# Reading a minibinder's interface with a YfiR family protein

The target, a YfiR family protein from Asticcacaulis taihuensis: MPKTLQNLFTAIIALLLTGGAAASQPTADLETAVKATYLYKFAPFVTWPDPPGDNLTLCIVGADPFGDVLDRAIAGQGYNGRPFRILRLPVVSTDSGCAVAYLGGSGDQSVASALKALKGAPVLTVSQNSQAQGMIDFVNQQGHVRFRVDLAAASESHLKISSKLLAMAVSVRDVSGGPQ

The starting binder, 72 residues long: DDDFDDDDLDDLDEKSIALTAFKIKIKKIAESGDKNAKKARKRVVKAFKSQYPGLEDSKFYAKFEKYLKKVQ

Computed backbone of the complex, before any changes:
């Protein structure tokens, strides 16, 4: 029995472990800033059924892909005399005070669970590439940040979304009455 | 008063979003104090030009270059 079998096994393991890592793409840096910019820029094109309080609160629920990029984006920004405010939450509820909720998901609350918790509440829900989609869901299309809109969900929550925002969406799910 | 920090980015369109995002990233890099800031800036400029070809204008880049000299 040759001892070369052990050397062959070691060589096979070493070959299987030689997978390379791809370098980061420069476009990922810009995509984060684009999403952060959209997040607060949506607000003028959405009408909530009751006026917000003293601030327009942007909640980041679970995983936060933005970090300080969002803080920089909203610095000195507001709408109708209300400054934006960021609230970072592990879990969201209807009592969290969110006007907009970016749903990053986590082990504490999945995107689907957060959407269920906010169903019918006047909160603009935002997700990205999610099977359980928010009212706005970011998608990547040919290297560009695009988004789709669930207008039926927004209507259920008594949010009005302007035709200007809808015109930018790559798709719009409307209220058609029956199951689709 | 055309300033790099000024913007008429109240419109919701892809051009306005892209320009705002570019300003945010460039300002973050310029304010970081990182010794690799020039390399990071070049990466962001390259990504912007690749994704949004021809969206930059010469007046915008003139303000950008002036801003970079001010904060270096």

The site is mostly helical. Binder helices 2 and 3 lie along the target stretch from Pro26 to Lys41, with helix 2 also reaching Asp68, Arg72 and Ala73. The loop before helix 2 meets target Tyr38, Phe45, Leu165 and Met168, and a nearby target strand presents His144 and Arg146.

Every structure here is computed, and every binding outcome is inferred from those structures rather than measured. Each variant is compared with the baseline, the best design so far.

## Helix 3 and the polar contacts

Q: Is the predicted effect of F48Y on affinity positive, negative, or null?

A: Negative. In helix 3, binder Tyr48 rests against target Leu30 just as Phe48 does. Its added hydroxyl may be unwelcome beside a nonpolar partner, though the contacts show no clear cause.

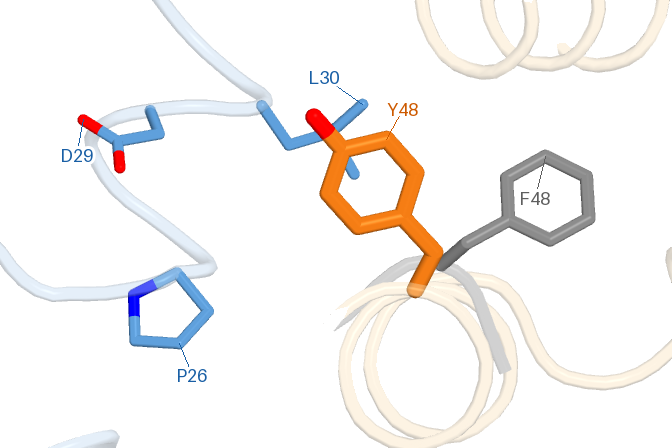
F48Y beside target Pro26, Asp29 and Leu30, with the old side chain gray, the new one orange and target residues blue. Only one of the repeated predictions is pictured each time, with dashes for its possible hydrogen bonds; a bond that most other predictions lack is treated as absent in the text.

Q: Briefly: D11A, E14K and K28L, and predicted binding?

A: Essentially no effect. The binder gives up its salt bridges from Asp11 to target Lys164, Glu14 to Arg146, and Lys28 to Asp68. Leu28 lies against target Asp68 and Val69 instead. Either these charge pairs contribute little, or new packing offsets their loss.

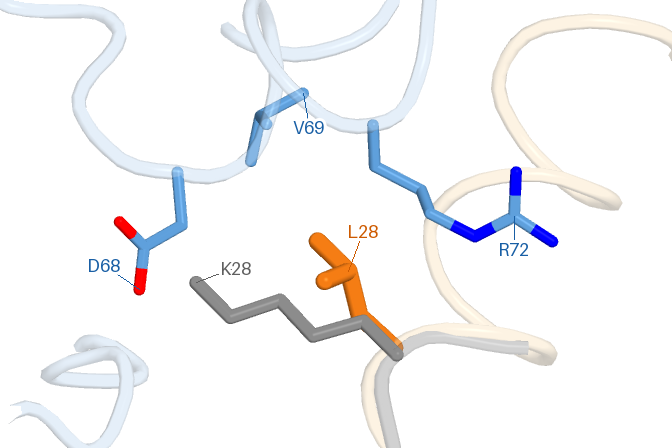
K28L with target Asp68, Val69 and Arg72.

Q: After Q51V, is the binder expected to attach better than before?

A: No, about as before. Binder Gln51, in helix 3, touches target Thr27 and hydrogen-bonds to the Gly143 backbone. Valine loses both interactions but nestles against Gly143 and His144, keeping the backbone hydrogen bond to His144. The amide side chain seems dispensable.

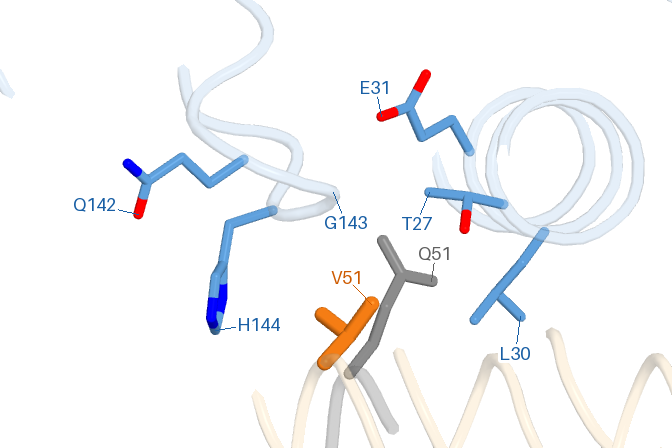
Q51V among target Thr27, Leu30, Gly143 and His144.

Q: How do D13S, E31D and Q51V affect the computed favourability of binding?

A: It is essentially unaffected. Binder Ser13 only grazes target Met168, as the aspartate does, and the shorter Asp31 still pairs with target Arg72. Val51 repeats its earlier contacts. The baseline remains the starting design.

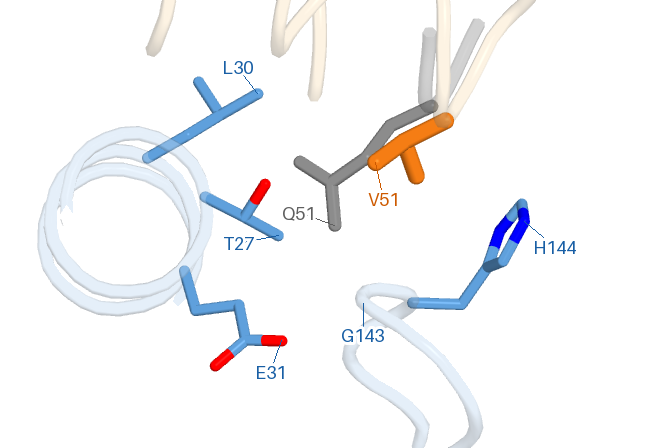
Q51V near target Thr27, Gly143 and His144.

## The loop and helix 2

Q: Is the modelled effect of L12H, I24Y and Y52F positive, negative, or null?

A: Strongly negative, and the variant cannot be placed reliably on the target. In the baseline, binder Leu12 sits among target Tyr38, Phe45, Leu165 and Met168, Ile24 meets Ala73, and Tyr52 meets Leu30 and His144. Polar histidine in a greasy pocket is one suspect and bulkier Tyr24 another, but the swaps cannot be separated.

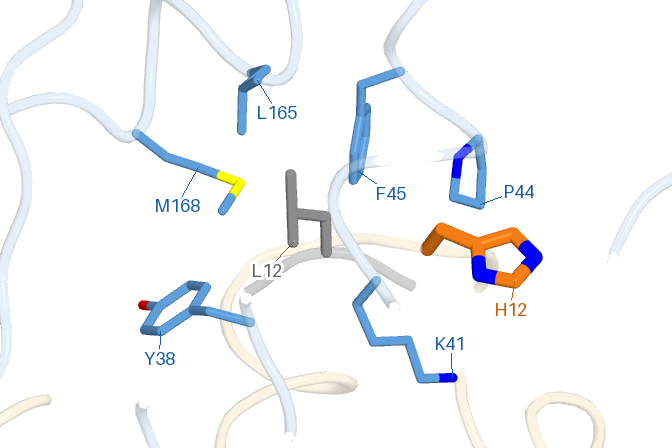
L12H with target Tyr38, Phe45, Leu165 and Met168.

Q: Briefly: A21V and predicted binding?

A: It impairs it greatly. Like the alanine, binder Val21 faces target Ala33 and Val34, but one turn along helix 2, Lys25 loses touch with target Asp29 and Ala33. The branched side chain probably wedges two closely fitting helices apart.

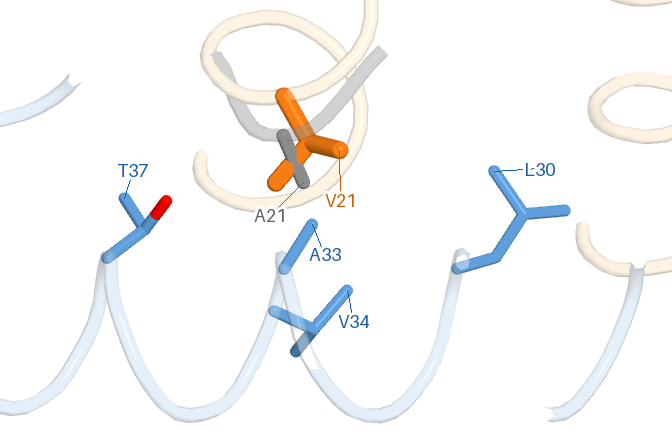
A21V facing target Leu30, Ala33, Val34 and Thr37.

Q: With D10Q, D11S and E14L, is the binder expected to attach better?

A: No, it attaches less well. Binder Gln10 and Ser11 only brush target Lys41, and the bridge to Lys164 is gone. Leu14 leans on target Arg146 without glutamate's salt bridge or its hydrogen bond to His144. The earlier variant with E14K loses these bonds at no predicted cost, so their loss alone is an incomplete explanation.

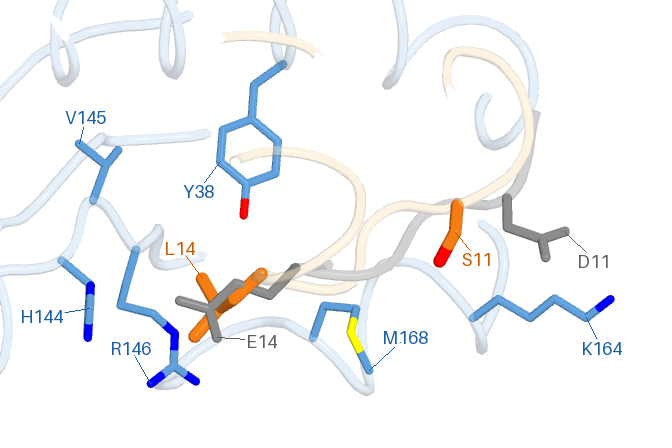
E14L and D11S near target His144, Arg146 and Lys164.

Q: How does L12M affect the computed favourability of binding?

A: It stays about level. Binder Met12 keeps target Tyr38, Phe45 and Met168, and trades Leu165 for Phe42. A flexible hydrophobic chain appears to fill this pocket about as well as leucine.

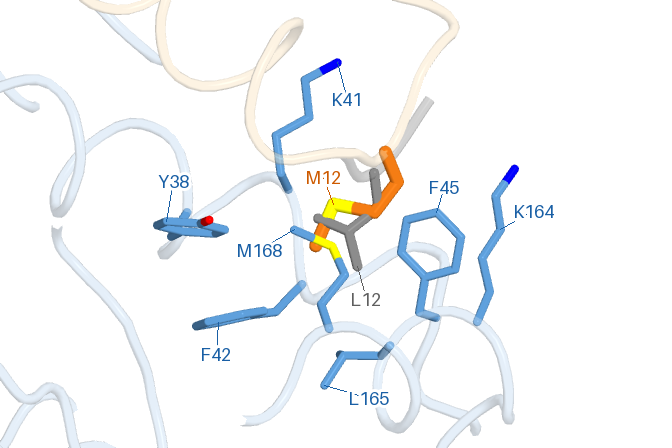
L12M among target Tyr38, Phe42, Phe45, Leu165 and Met168.

Q: Is the predicted effect of D13I positive, negative, or null?

A: Strongly negative, with no dependable bound arrangement. Binder Asp13 hardly reaches target Met168, so contacts do not explain this. Aspartate and the tolerated serine can both cap the start of a helix, which suggests that isoleucine unsettles the entry to helix 2.

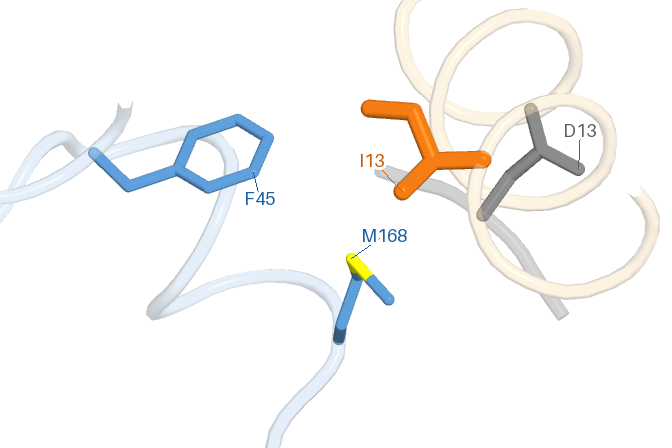
D13I near target Phe45 and Met168.

Q: Briefly: A21K, R43H and A47E, and modelled binding?

A: They impair it greatly, leaving the binder's position uncertain. In baseline helix 3, Arg43 skims the target around Pro26, and Ala47 rests on that proline. Lysine at the snug position 21 would fit the crowding inferred for valine, although the other swaps may contribute.

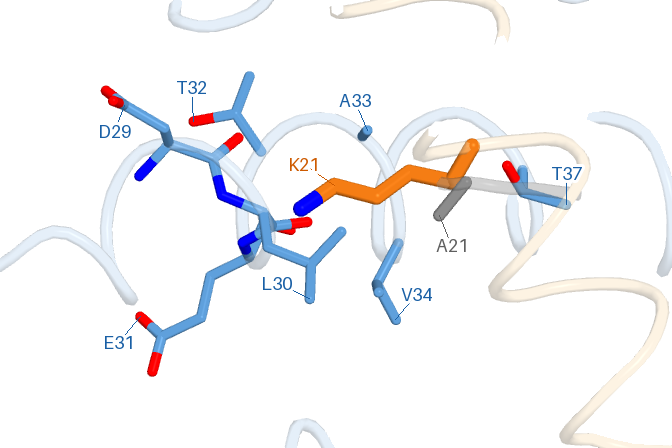
A21K, with the variant overlaid on the earlier design's pose, beside target Ala33, Val34 and Thr37.

## The Pro26 patch and the Tyr38 pocket

Q: After K25M, V44I and G54D, is the binder expected to attach better?

A: Yes, it attaches better. In helix 2, binder Met25 keeps lysine's contacts with target Asp29 and Ala33 and adds Val69. In helix 3, Ile44 reaches target Pro26, which valine does not steadily touch. Asp54 makes no lasting target contact. Extra nonpolar packing is a plausible cause, though no swap is isolated. All three carry into the new baseline.

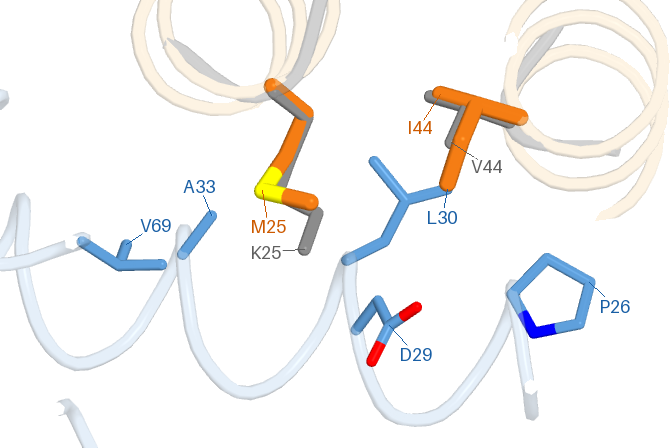
K25M and V44I with target Pro26, Asp29, Ala33 and Val69.

Q: How do D8N, L12K and E14L affect the computed favourability of binding?

A: It goes down. Binder Lys12 abandons the hydrophobic pocket, which probably suits a charge poorly. Leu14 touches target Met168 instead of bonding to His144 and Arg146, while Asn8 only grazes Lys164. Any of these changes may share the cost.

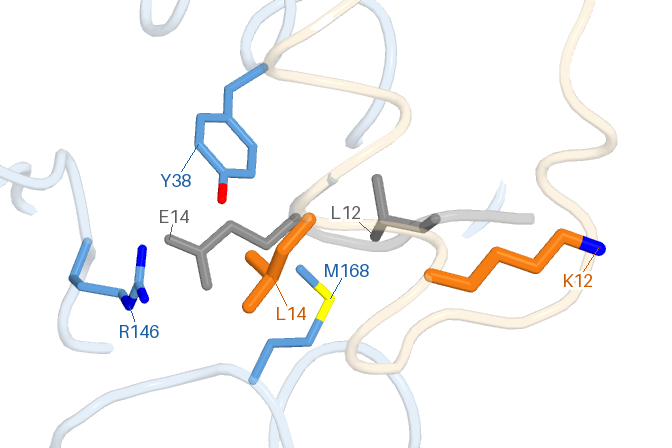
L12K and E14L, with the old binder overlaid on the new pose, near target Tyr38, Arg146 and Met168.

Q: Is the predicted effect of L12I, E14D and Q51F positive, negative, or null?

A: Negative. Binder Ile12 stays in the pocket but misses target Leu165. Asp14 keeps the Arg146 bridge and hydrogen-bonds to Tyr38 instead of His144. Phe51 loses its hydrogen bonds to target Gly143 and His144 and lies against His144, which binder Tyr52 no longer contacts. Several small misfits may add up.

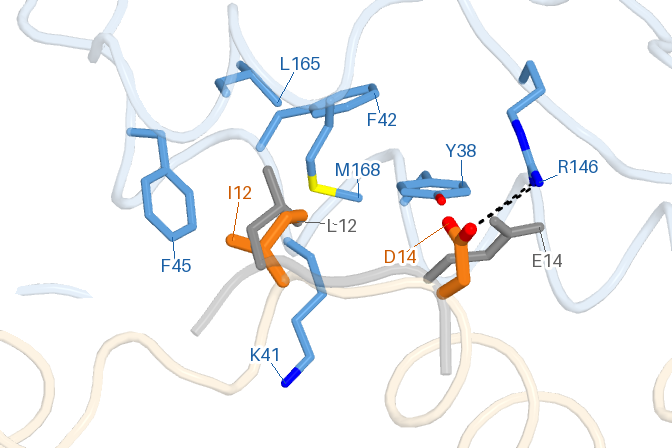
L12I and E14D with target Tyr38, Phe45, Arg146 and Leu165.

## Side chains along the three helices

Q: Briefly: D10F and predicted binding?

A: No real effect. In helix 1, binder Phe10 finds target Pro44 and Tyr79, where aspartate has no steady partner, and binder Leu9 joins it. Meanwhile the bridge from binder Asp11 to target Lys164 disappears, so gains and losses may cancel.

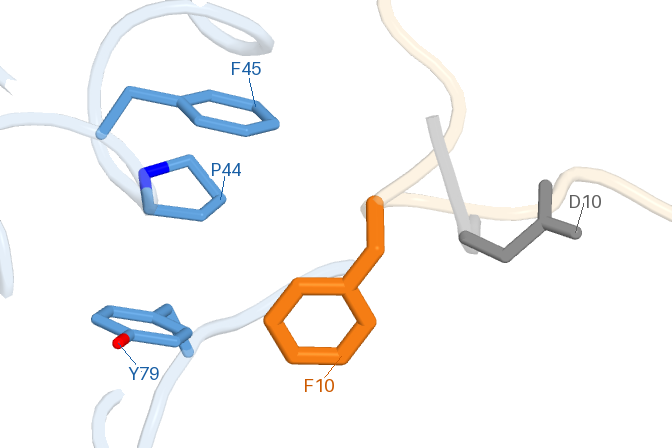
D10F beside target Pro44, Phe45 and Tyr79.

Q: With T20S, M25F and K28R, is the binder expected to attach better?

A: No, it attaches far less well. Binder Ser20 lacks threonine's methyl group and loosens the contact with target Thr37. Phe25 keeps methionine's partners and adds target Leu30. Arg28 still bridges to target Asp68 but brings its positive charge close to Arg72. Repulsion, lost packing or the rigid ring could each contribute.

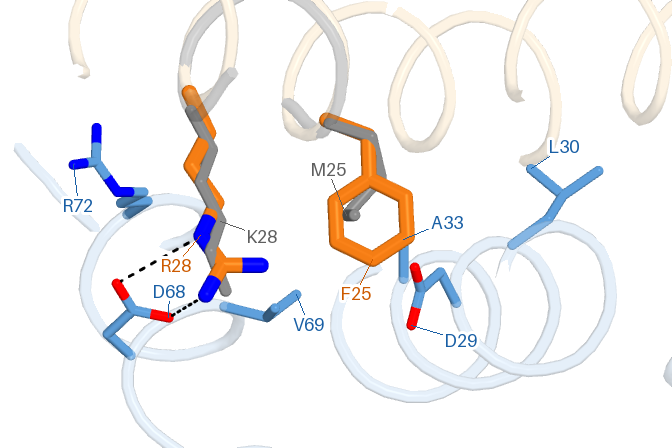
M25F and K28R with target Leu30, Ala33, Asp68 and Arg72.

Q: How does V45T affect the computed favourability of binding?

A: It is essentially unaffected. Neither side chain at this position in binder helix 3 steadily touches the target, and their similar shapes probably preserve the fold.

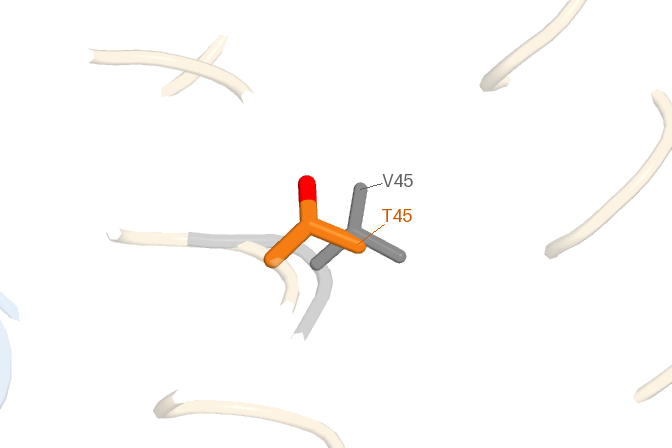
V45T, with no target residue close enough to draw.

Q: Is the predicted effect of A18L positive, negative, or null?

A: Positive. Binder Leu18, in helix 2, only brushes target Val34, as alanine does, so direct contact does not explain the gain. Binder Met25 now meets target Leu30 while Arg43 and Ile44 leave Pro26, suggesting that the helices settle differently. A18L joins the baseline.

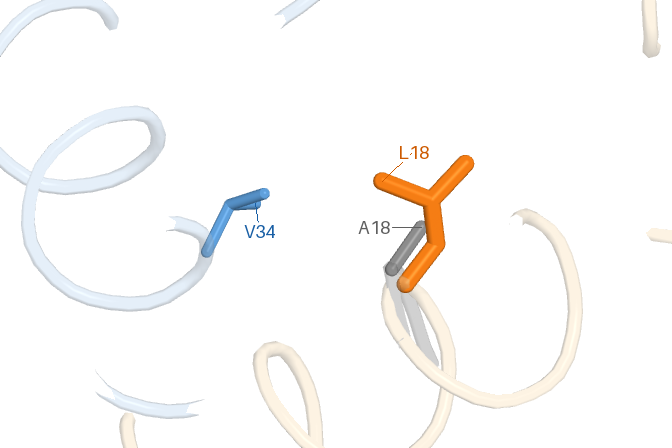
A18L beside target Val34.

Q: Briefly: D10F, R43Q and F48S, and modelled binding?

A: They impair it greatly. Binder Phe10 again reaches target Pro44 and Tyr79, and Gln43 skims Pro26, but Ser48 all but loses phenylalanine's contact with Leu30. Since D10F alone is neutral on the previous baseline, F48S is the likeliest cause, though it is not isolated.

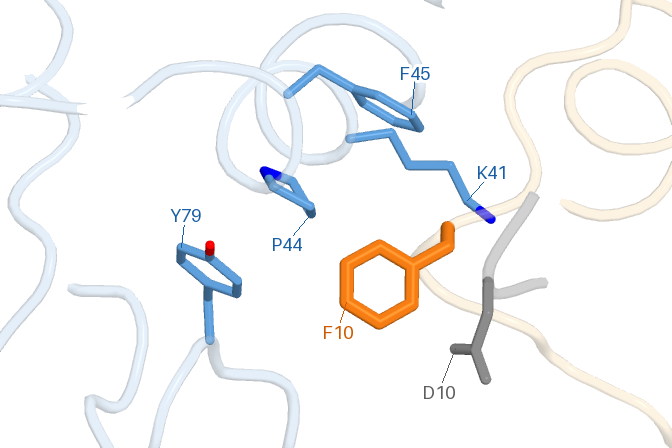
D10F with target Lys41, Pro44, Phe45 and Tyr79.

## The whole interface

The best design carries A18L, K25M, V44I and G54D. Its interface is modelled with confidence, and it is predicted to bind better than the start.

Its sequence: DDDFDDDDLDDLDEKSILLTAFKIMIKKIAESGDKNAKKARKRIVKAFKSQYPDLEDSKFYAKFEKYLKKVQ

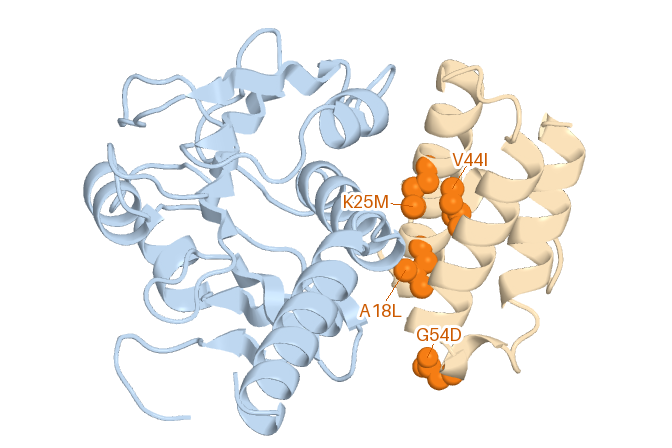
The final complex, with the target pale blue, the binder pale orange and side chains that differ from the start as orange spheres.

The predictions favor a close, largely nonpolar fit. Binder position 12 suits leucine or methionine in the pocket around target Tyr38 and Phase45's aromatic ring, position 21 a tiny alanine against Ala33 and Val34, and position 48 phenylalanine against Leu30. Binder Ile17, Thr20 and Ile24 complete the helix 2 contact. Leu18 is favored on its own, and Met25 in company with Ile44 and Asp54.

Polar contacts look more negotiable. Binder Glu14, Lys28 and Glu31 keep their salt bridges in the best design, yet each can be replaced in some combination without predicted loss, and valine can stand in for Gln51.

The predictions argue against extra bulk at binder position 21, tyrosine at 48, and isoleucine at 13, where aspartate or serine serves. On weaker evidence from combined swaps, they also disfavor histidine or lysine at 12, leucine at 14, serine at 48, and an arginine at 28 that approaches the target's own Arg72.